Biochemist: An isoleucine on one of the target's strands is touched by both of the binder's first two helices. The target is a DUF2185 domain-containing protein from an unclassified Dechloromonas, possibly just one domain of it.

Target sequence: MTWLFDQAPNCATFVTRGVIESNNPILFVSHDEDDHGWQFHGTLDAQADDARIVCLSHVLEIDPTMRDLADLPHGWVAWRQDENSPWQRELAPPEAYET

Starting minibinder: MSKIELVRRFARLFMIVSDEEGEVFPSPEALEELASYLIKAVFDDDPEAFEEFKRALADFYRQVKSPELRRQLRELAEEGARDFGFLAILEALR

Backbone model:
Amino acid sequence: MTWLFDQAPNCATFVTRGVIESNNPILFVSHDEDDHGWQFHGTLDAQADDARIVCLSHVLEIDPTMRDLADLPHGWVAWRQDENSPWQRELAPPEAYET
Amino acid sequence: MSKIELVRRFARLFMIVSDEEGEVFPSPEALEELASYLIKAVFDDDPEAFEEFKRALADFYRQVKSPELRRQLRELAEEGARDFGFLAILEALR
Repeated sequence: MTWLFDQAPNCATFVTRGVIESNNPILFVSHDEDDHGWQFHGTLDAQADDARIVCLSHVLEIDPTMRDLADLPHGWVAWRQDENSPWQRELAPPEAYET
Repeated sequence: MSKIELVRRFARLFMIVSDEEGEVFPSPEALEELASYLIKAVFDDDPEAFEEFKRALADFYRQVKSPELRRQLRELAEEGARDFGFLAILEALR
């Protein structure tokens, strides 16, 4: 097994509760410019207490296809309409993360 | 500072430490345990979770080697203490 991310497997990531607790598909990914961090979002999580933090390897256990985004540049986001749709990548707009 | 902002700022520091000083979190379980207690302490106002967060944060803090990252953790803890009454958290960062 080849680890493709520049961050270590035990690197902390921001994830939403639906992904972790309800197996909702990951539909939005952010590779943040300022801290090189990763965020993985499922359905729209409007509540602050939907925040979770897990290690990057845990995310790959939940959805191994996240390896396809390992080359997402700093400051970019990726989104898709559902788990069967191709990813669309773009430079992060100011509101891409959580507003 | 909002609760979600406090959580995100801790998450950022955990990520930076995990990436730069990977040995501080020798297992994914240690990271996720610390994060779980943070979430519960901040959002559930749960005193038991807060005590466990203090213990876990102290263990984490003792292992961080970078003086700059240690300083940032203390500053964030001081801001959390001021805004949310996490006074005992400063003691954990000795």

Structural biologist: That is target Ile53. All structures and binding effects here are model predictions, so experiments might disagree. Every mutation is in the binder, and each candidate is compared with the parent sequence, the best design so far.

Biochemist: Ser18 in helix 1 grazes target Ala8, Asn10, Cys11 and Ala12, while loop residue Phe25 hydrogen-bonds through its backbone to Asn10. Do Ser18Met and Phe25Leu weaken the interaction?

Structural biologist: Yes, the predicted interaction weakens greatly. No reliable bound arrangement emerges, and the two effects cannot be separated.

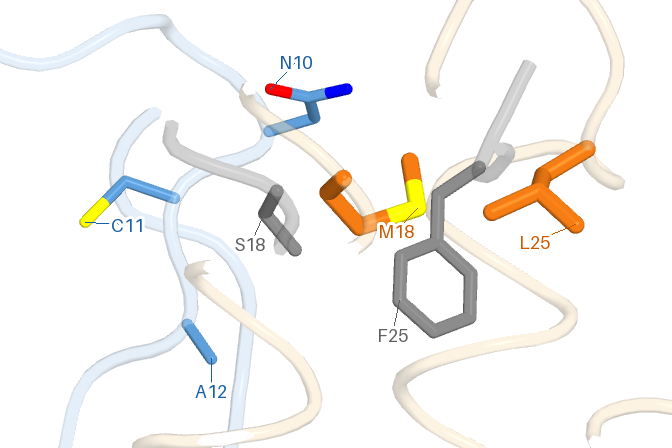
Ser18Met and Phe25Leu near Asn10, Cys11 and Ala12, with old side chains gray, new ones orange and target residues blue. The close-ups each come from a single predicted structure, whose polar contacts are dashed; the discussion ignores those that don't recur across predictions.

Biochemist: Ala11 in helix 1 rests on target Ile53; Leu38 in helix 2 has no lasting target contact. After Ala11Ser and Leu38Glu, does binding go down?

Structural biologist: Yes, predicted binding drops steeply, with no dependable placement. Both replace nonpolar side chains with polar ones, possibly disturbing the interface or the fold.

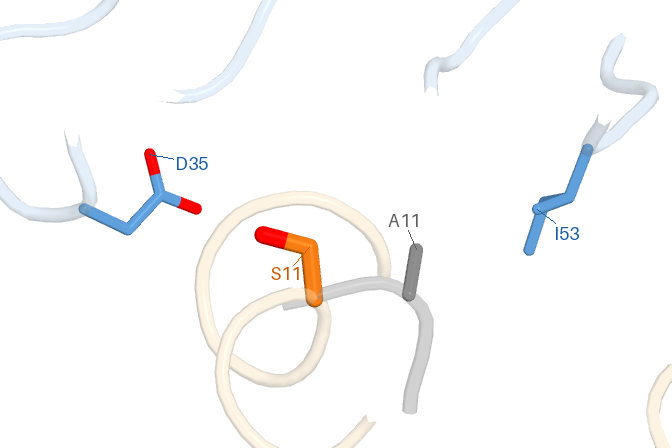
Ala11Ser with target Asp35 and Ile53.

Biochemist: With Ser18Trp alone, where serine skims the target around Asn10, would binding suffer?

Structural biologist: Yes, badly, in the prediction. The binder finds no convincing position, suggesting too little room for an indole ring.

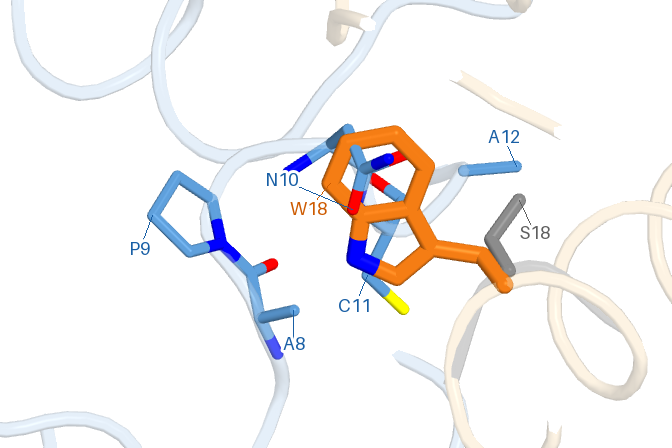
Ser18Trp laid onto the parent's pose, beside target Ala8 to Ala12.

Biochemist: Met15 in helix 1 contacts target Cys11, Ala12, Asp35 and Gly37; Phe43 in helix 2 contacts target Ala48 and Asp49. Do Met15Gln and Phe43Tyr weaken the interaction?

Structural biologist: No, the modelled interaction tightens, and both are carried forward. Gln15 keeps those neighbours except Asp35 and hydrogen-bonds to the target's Ala12 backbone. Tyr43 lies against target Asp50 and hydrogen-bonds to the Ala51 backbone. Binder Val7, Phe14 and Ile16 gain contacts, while Ile4 loses one. Pairing with backbone polar groups plausibly helps, though neither mutation can take sole credit.

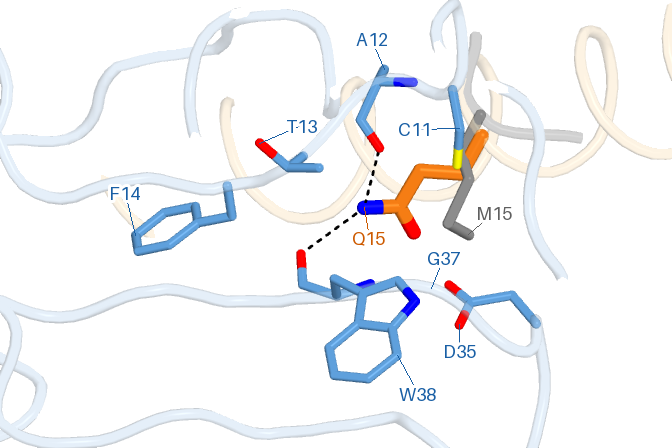
Met15Gln among target Cys11, Ala12, Asp35 and Gly37.

Biochemist: Ile39 in helix 2 leans on target Arg52. After Ile39Ala, does binding fall?

Structural biologist: No, predicted binding rises, and this becomes the parent sequence. Ala39 still touches Arg52, binder Val7 now reaches it too, and binder Tyr43 adds packing on target Ala51. The smaller side chain probably lets the helices settle closer.

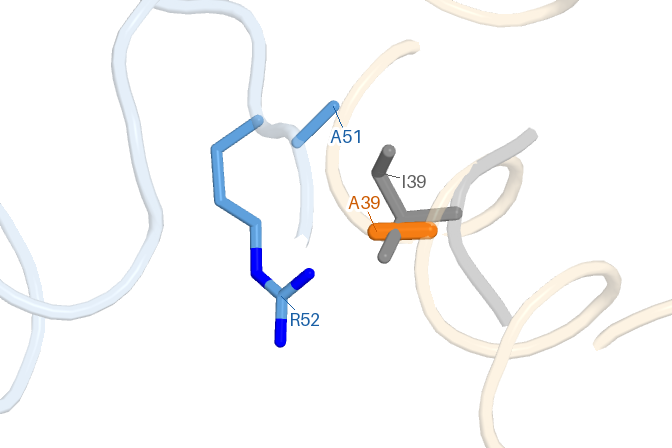
Ile39Ala beside target Ala51 and Arg52.

Biochemist: Ser18 now sits against target Asn10, and Ala35 in helix 2 against target Ile53. Would binding suffer with Ser18Leu and Ala35Gly?

Structural biologist: Yes, severely, by prediction, leaving no trustworthy complex. Leucine may crowd the target loop, while glycine removes a packing methyl and tends to loosen helices. Either could be responsible.

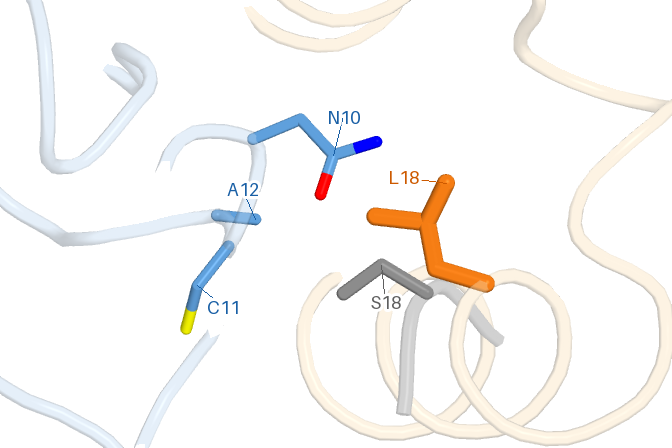
Ser18Leu near target Asn10, Cys11 and Ala12.

Biochemist: In helix 2, Leu31 touches target Ala12 and Cys55. Glu32 contacts target Val54 and His58, hydrogen-bonding to His58 and the Cys55 backbone. Do Leu31Ile and Glu32Leu weaken the interaction?

Structural biologist: Yes, the computed interaction is far weaker, with no reliable docking. Leucine's side chain cannot make glutamate's hydrogen bonds, and isoleucine's branching may also fit poorly.

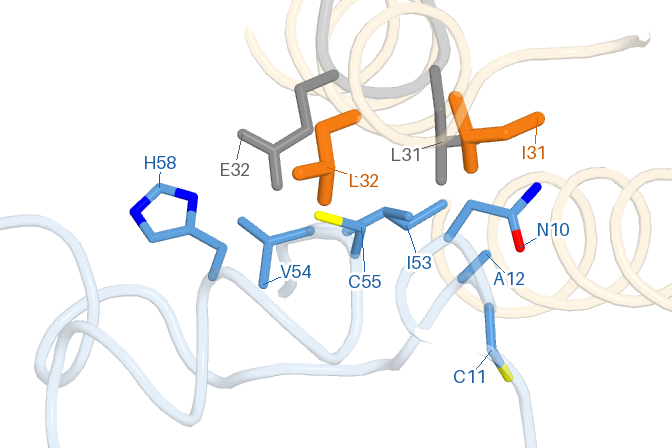
Leu31Ile and Glu32Leu laid onto the parent's pose, near target Ala12, Val54, Cys55 and His58.

Biochemist: After Glu32Ala alone, removing the carboxylate facing target Cys55 and His58, does binding go down?

Structural biologist: Yes, predicted binding plunges, and the placement becomes uncertain. Alanine adds no bulk, so the missing polar contacts are the likely cause.

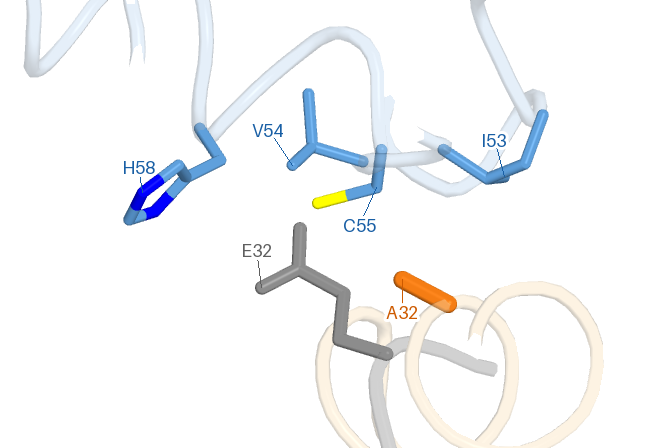
Glu32Ala beside target Val54, Cys55 and His58.

Biochemist: Arg8 in helix 1 lies on target Phe14. Tyr43 contacts target Asp50 and Ala51, hydrogen-bonding to the latter's backbone. Would Arg8Lys with Tyr43Met hurt binding?

Structural biologist: Yes, binding is expected to suffer heavily, and no credible complex forms. Lysine keeps the charge but lacks arginine's flat guanidinium, and methionine lacks tyrosine's ring and hydroxyl.

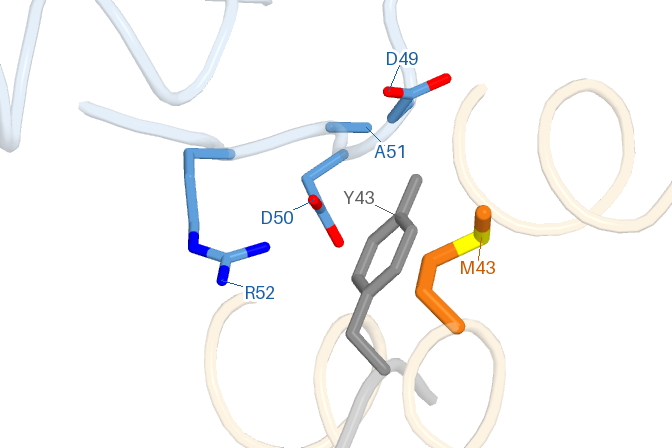
Tyr43Met near target Asp49 to Arg52.

Biochemist: Does Tyr43Met by itself, at that same Asp50 and Ala51 contact, weaken the interaction?

Structural biologist: Yes, the predicted loss is large even with binder Arg8 intact. Again there is no dependable pose, suggesting that a flexible thioether cannot replace the hydrogen-bonding ring.

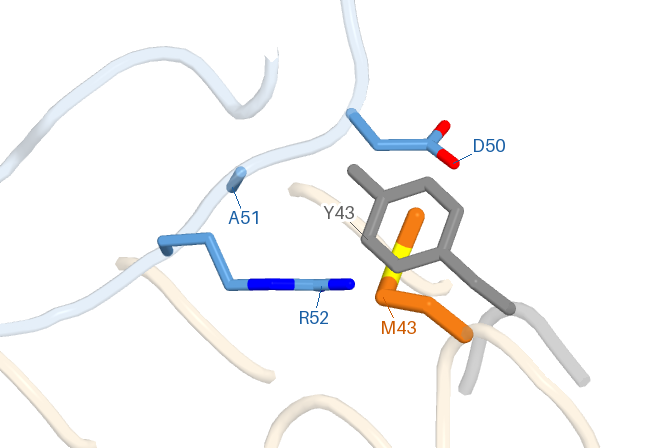
Tyr43Met with target Asp50, Ala51 and Arg52.

Biochemist: Pro28 in helix 2 touches target Asn10 and Cys55, and Arg8 covers target Phe14. After Arg8Val and Pro28Met, does binding decline?

Structural biologist: Yes, sharply in the model, which cannot place the binder with confidence. Valine may be too short to cover Phe14, but neither mutation is isolated.

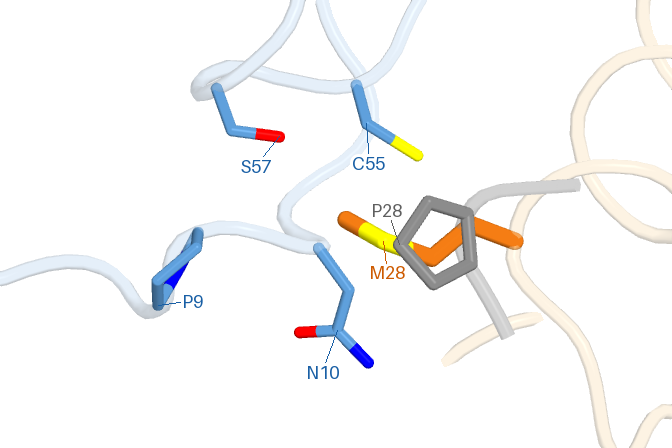
Pro28Met near target Asn10, Cys55 and Ser57.

Biochemist: If Ser18Glu replaced the serine against target Asn10, would binding suffer?

Structural biologist: Yes, predicted binding suffers greatly. Glu18 makes no lasting target contact. Binder Val7 leaves target Arg52, and hydrogen bonds from binder Gln15 and Glu23 to target Asp35 and Asn10 disappear. Every replacement for this serine is larger, so size may be the shared problem.

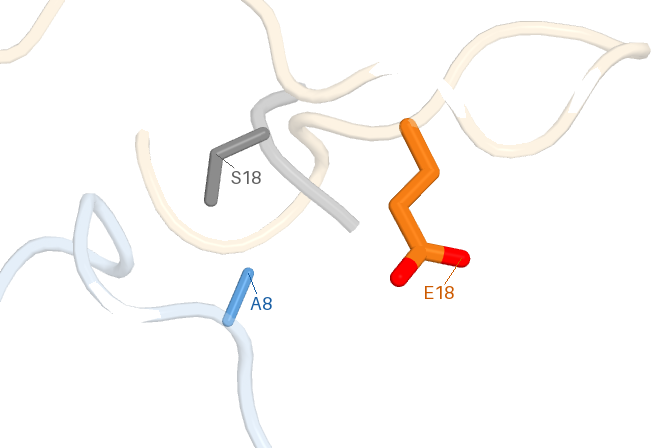
Ser18Glu near target Ala8, with the old binder laid onto the new pose.

Biochemist: Ala39 touches target Arg52. Does Ala39Leu weaken the interaction?

Structural biologist: Yes, the modelled interaction is much weaker. Leu39 reaches both Arg52 and Ile53, but the binder shifts: its Ile4 loses target Gln47, and its Val7 loses target Ala51 and Arg52. The added bulk seems to lever helix 1 away.

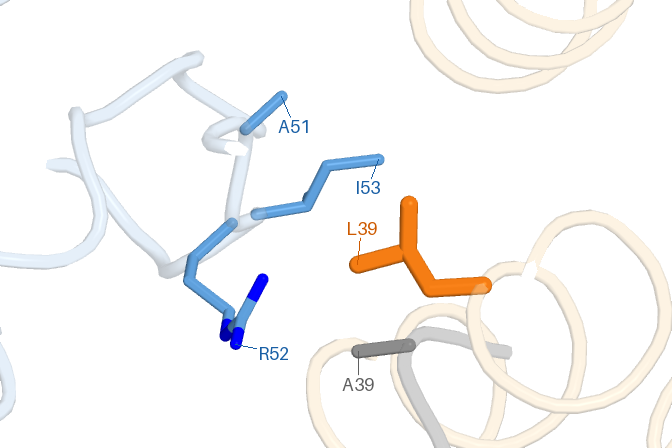
Ala39Leu against target Ala51, Arg52 and Ile53.

Biochemist: Ile16 in helix 1 contacts target Asp35, and Glu32 hydrogen-bonds to target Cys55 and His58. After Ile16Lys and Glu32Asp, does binding go down?

Structural biologist: No, predicted binding stays about level, and the parent sequence is retained. Lys16 has no steady target partner, but Asp32 preserves both hydrogen bonds. The carboxylate appears to matter more than its reach.

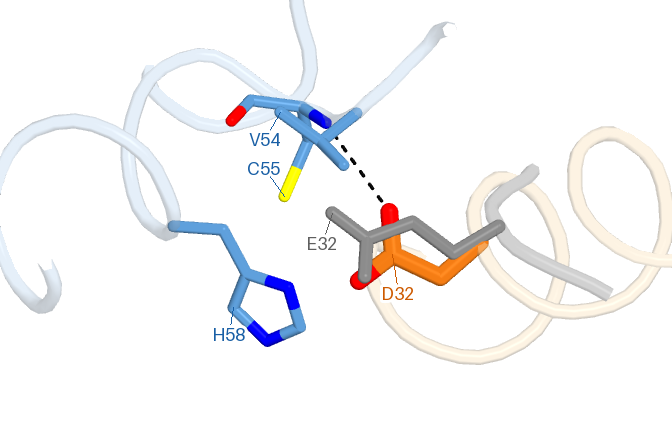
Glu32Asp beside target Val54, Cys55 and His58.

Biochemist: Ala56 in helix 3 has no regular target contact, whereas Ala39 meets target Arg52. Would binding suffer with Ala39Leu plus Ala56Arg?

Structural biologist: Yes, by a wide computed margin. Leu39 still touches Arg52, and Arg56 finds no stable partner. Binder Ile4, Val7 and Glu23 lose contacts, partly echoing Ala39Leu alone, which could explain the decline.

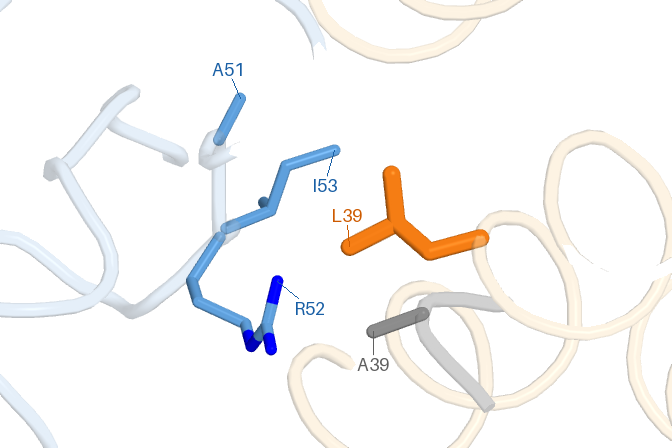
Ala39Leu near target Ala51, Arg52 and Ile53.

Biochemist: Ala11 rests on target Ile53, and Ala39 on target Arg52. Do Ala11Ser and Ala39Ile weaken the interaction?

Structural biologist: Yes, the predicted interaction weakens, though less drastically. Both keep their partners, but binder Val7 and Tyr43 lose the packing gained with Ile39Ala, and Ile4 leaves target Gln47. That points toward isoleucine's bulk, leaving serine's share uncertain.

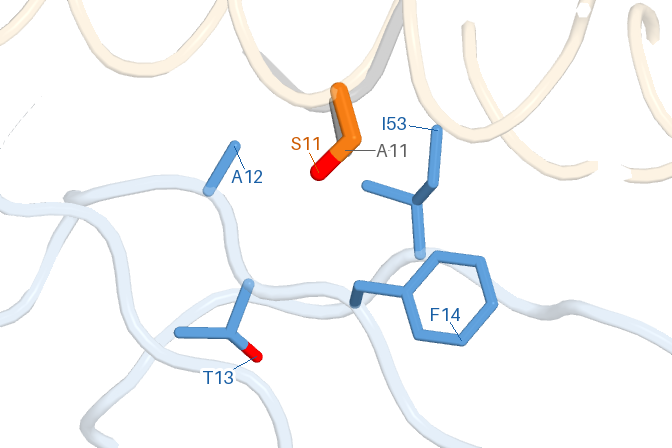
Ala11Ser near target Ala12, Phe14 and Ile53.

Biochemist: Pro28 contacts target Asn10 and Cys55, while loop residue Leu87 makes no steady target contact. After Pro28Arg and Leu87Gln, does binding drop?

Structural biologist: No, predicted binding goes up, and both enter the parent sequence. Arg28 lies against target Cys55 and His58, hydrogen-bonds to Ser57 and forms a salt bridge with Glu61, although binder Ser18 loses target Asn10. Gln87 has no steady target contact either. Arginine's reach to the target helix is the likelier explanation, but it is not tested alone.

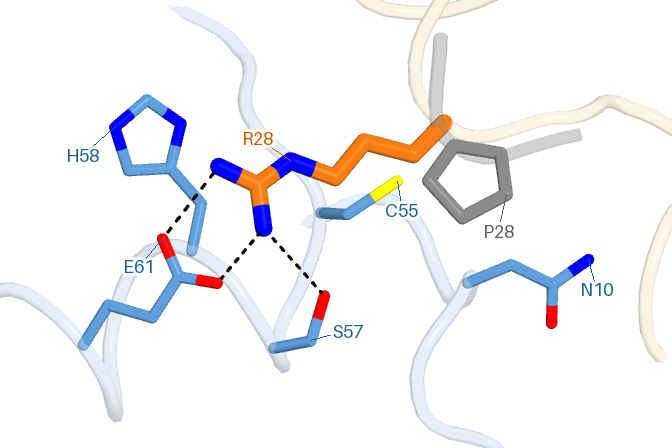
Pro28Arg with target Cys55, Ser57, His58 and Glu61.

Biochemist: Leu31 nestles against target Ala12 and Cys55. Would Leu31Phe hurt binding?

Structural biologist: Yes, binding is expected to suffer greatly. Phe31 keeps both neighbours, but the binder moves. New polar contacts appear, including binder Arg8 with target Asp32, while binder Ile4 and Val7 lose packing. The ring is probably too large to fit without displacing the helices.

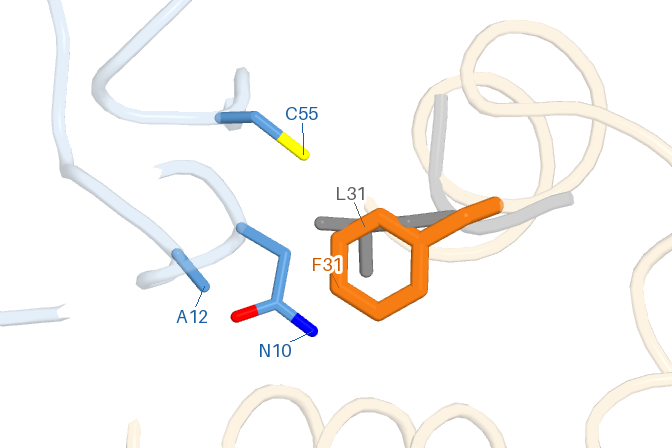
Leu31Phe near target Asn10, Ala12 and Cys55.

Biochemist: Gln15 contacts target Cys11, Ala12 and Gly37, and now hydrogen-bonds to the Asp35 backbone. Does Gln15Glu weaken the interaction?

Structural biologist: Yes, the computed interaction is far weaker. Glu15 hydrogen-bonds to the target's Ala12 backbone instead and leaves Gly37. The pose shifts, giving binder Arg8 salt bridges to target Asp32 and Asp35 but costing Ile4 and Val7 contacts. Glutamate cannot donate a hydrogen bond as the amide does, and Asp35 may repel it.

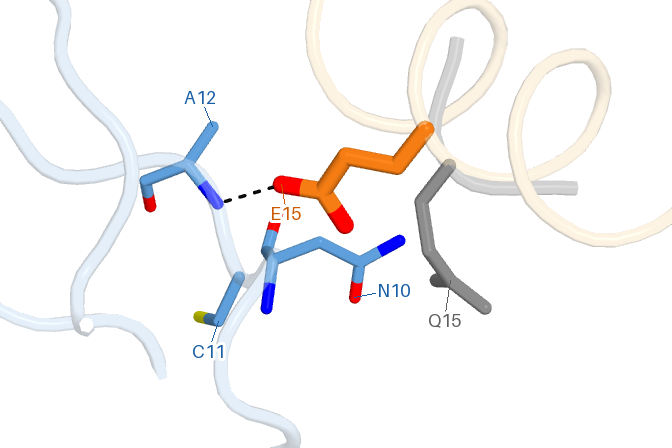
Gln15Glu near target Asn10, Cys11 and Ala12, with the old binder laid onto the new pose.

Biochemist: Which design comes out best overall?

Structural biologist: The one carrying Met15Gln, Pro28Arg, Ile39Ala, Phe43Tyr and Leu87Gln. It is predicted to bind far better than the start, with a confidently modelled interface.

Final sequence: MSKIELVRRFARLFQIVSDEEGEVFPSREALEELASYLAKAVYDDDPEAFEEFKRALADFYRQVKSPELRRQLRELAEEGARDFGFQAILEALR

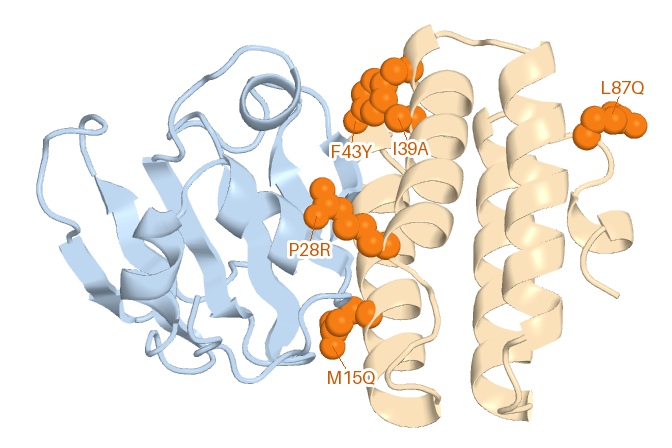
The whole final complex, with the target pale blue, the binder pale orange and side chains that differ from the start as orange spheres.

Biochemist: So what does this target want from a binder?

Structural biologist: The predictions favor close nonpolar packing bordered by well-placed polar groups. Binder Val7, Ala11, Phe14 and Ala35 surround target Ile53, binder Ile4 and Arg8 cover target Phe14, and binder Arg12 pairs with target Asp35, though most of these are not tested individually.

On the binder, the predictions favor a neutral side chain such as glutamine at 15, leucine at 31 and small residues at 18 and 39. Position 32 prefers a carboxylate for target Cys55 and His58, position 43 a tyrosine for the target's Ala51 backbone, and position 28 probably an arginine for target Glu61.

They argue against extra bulk at 18, 31 or 39, negative charge at 15, nonpolar residues at 32 and methionine at 43. New contacts do not appear to compensate when helix 1 loses its packing on the target.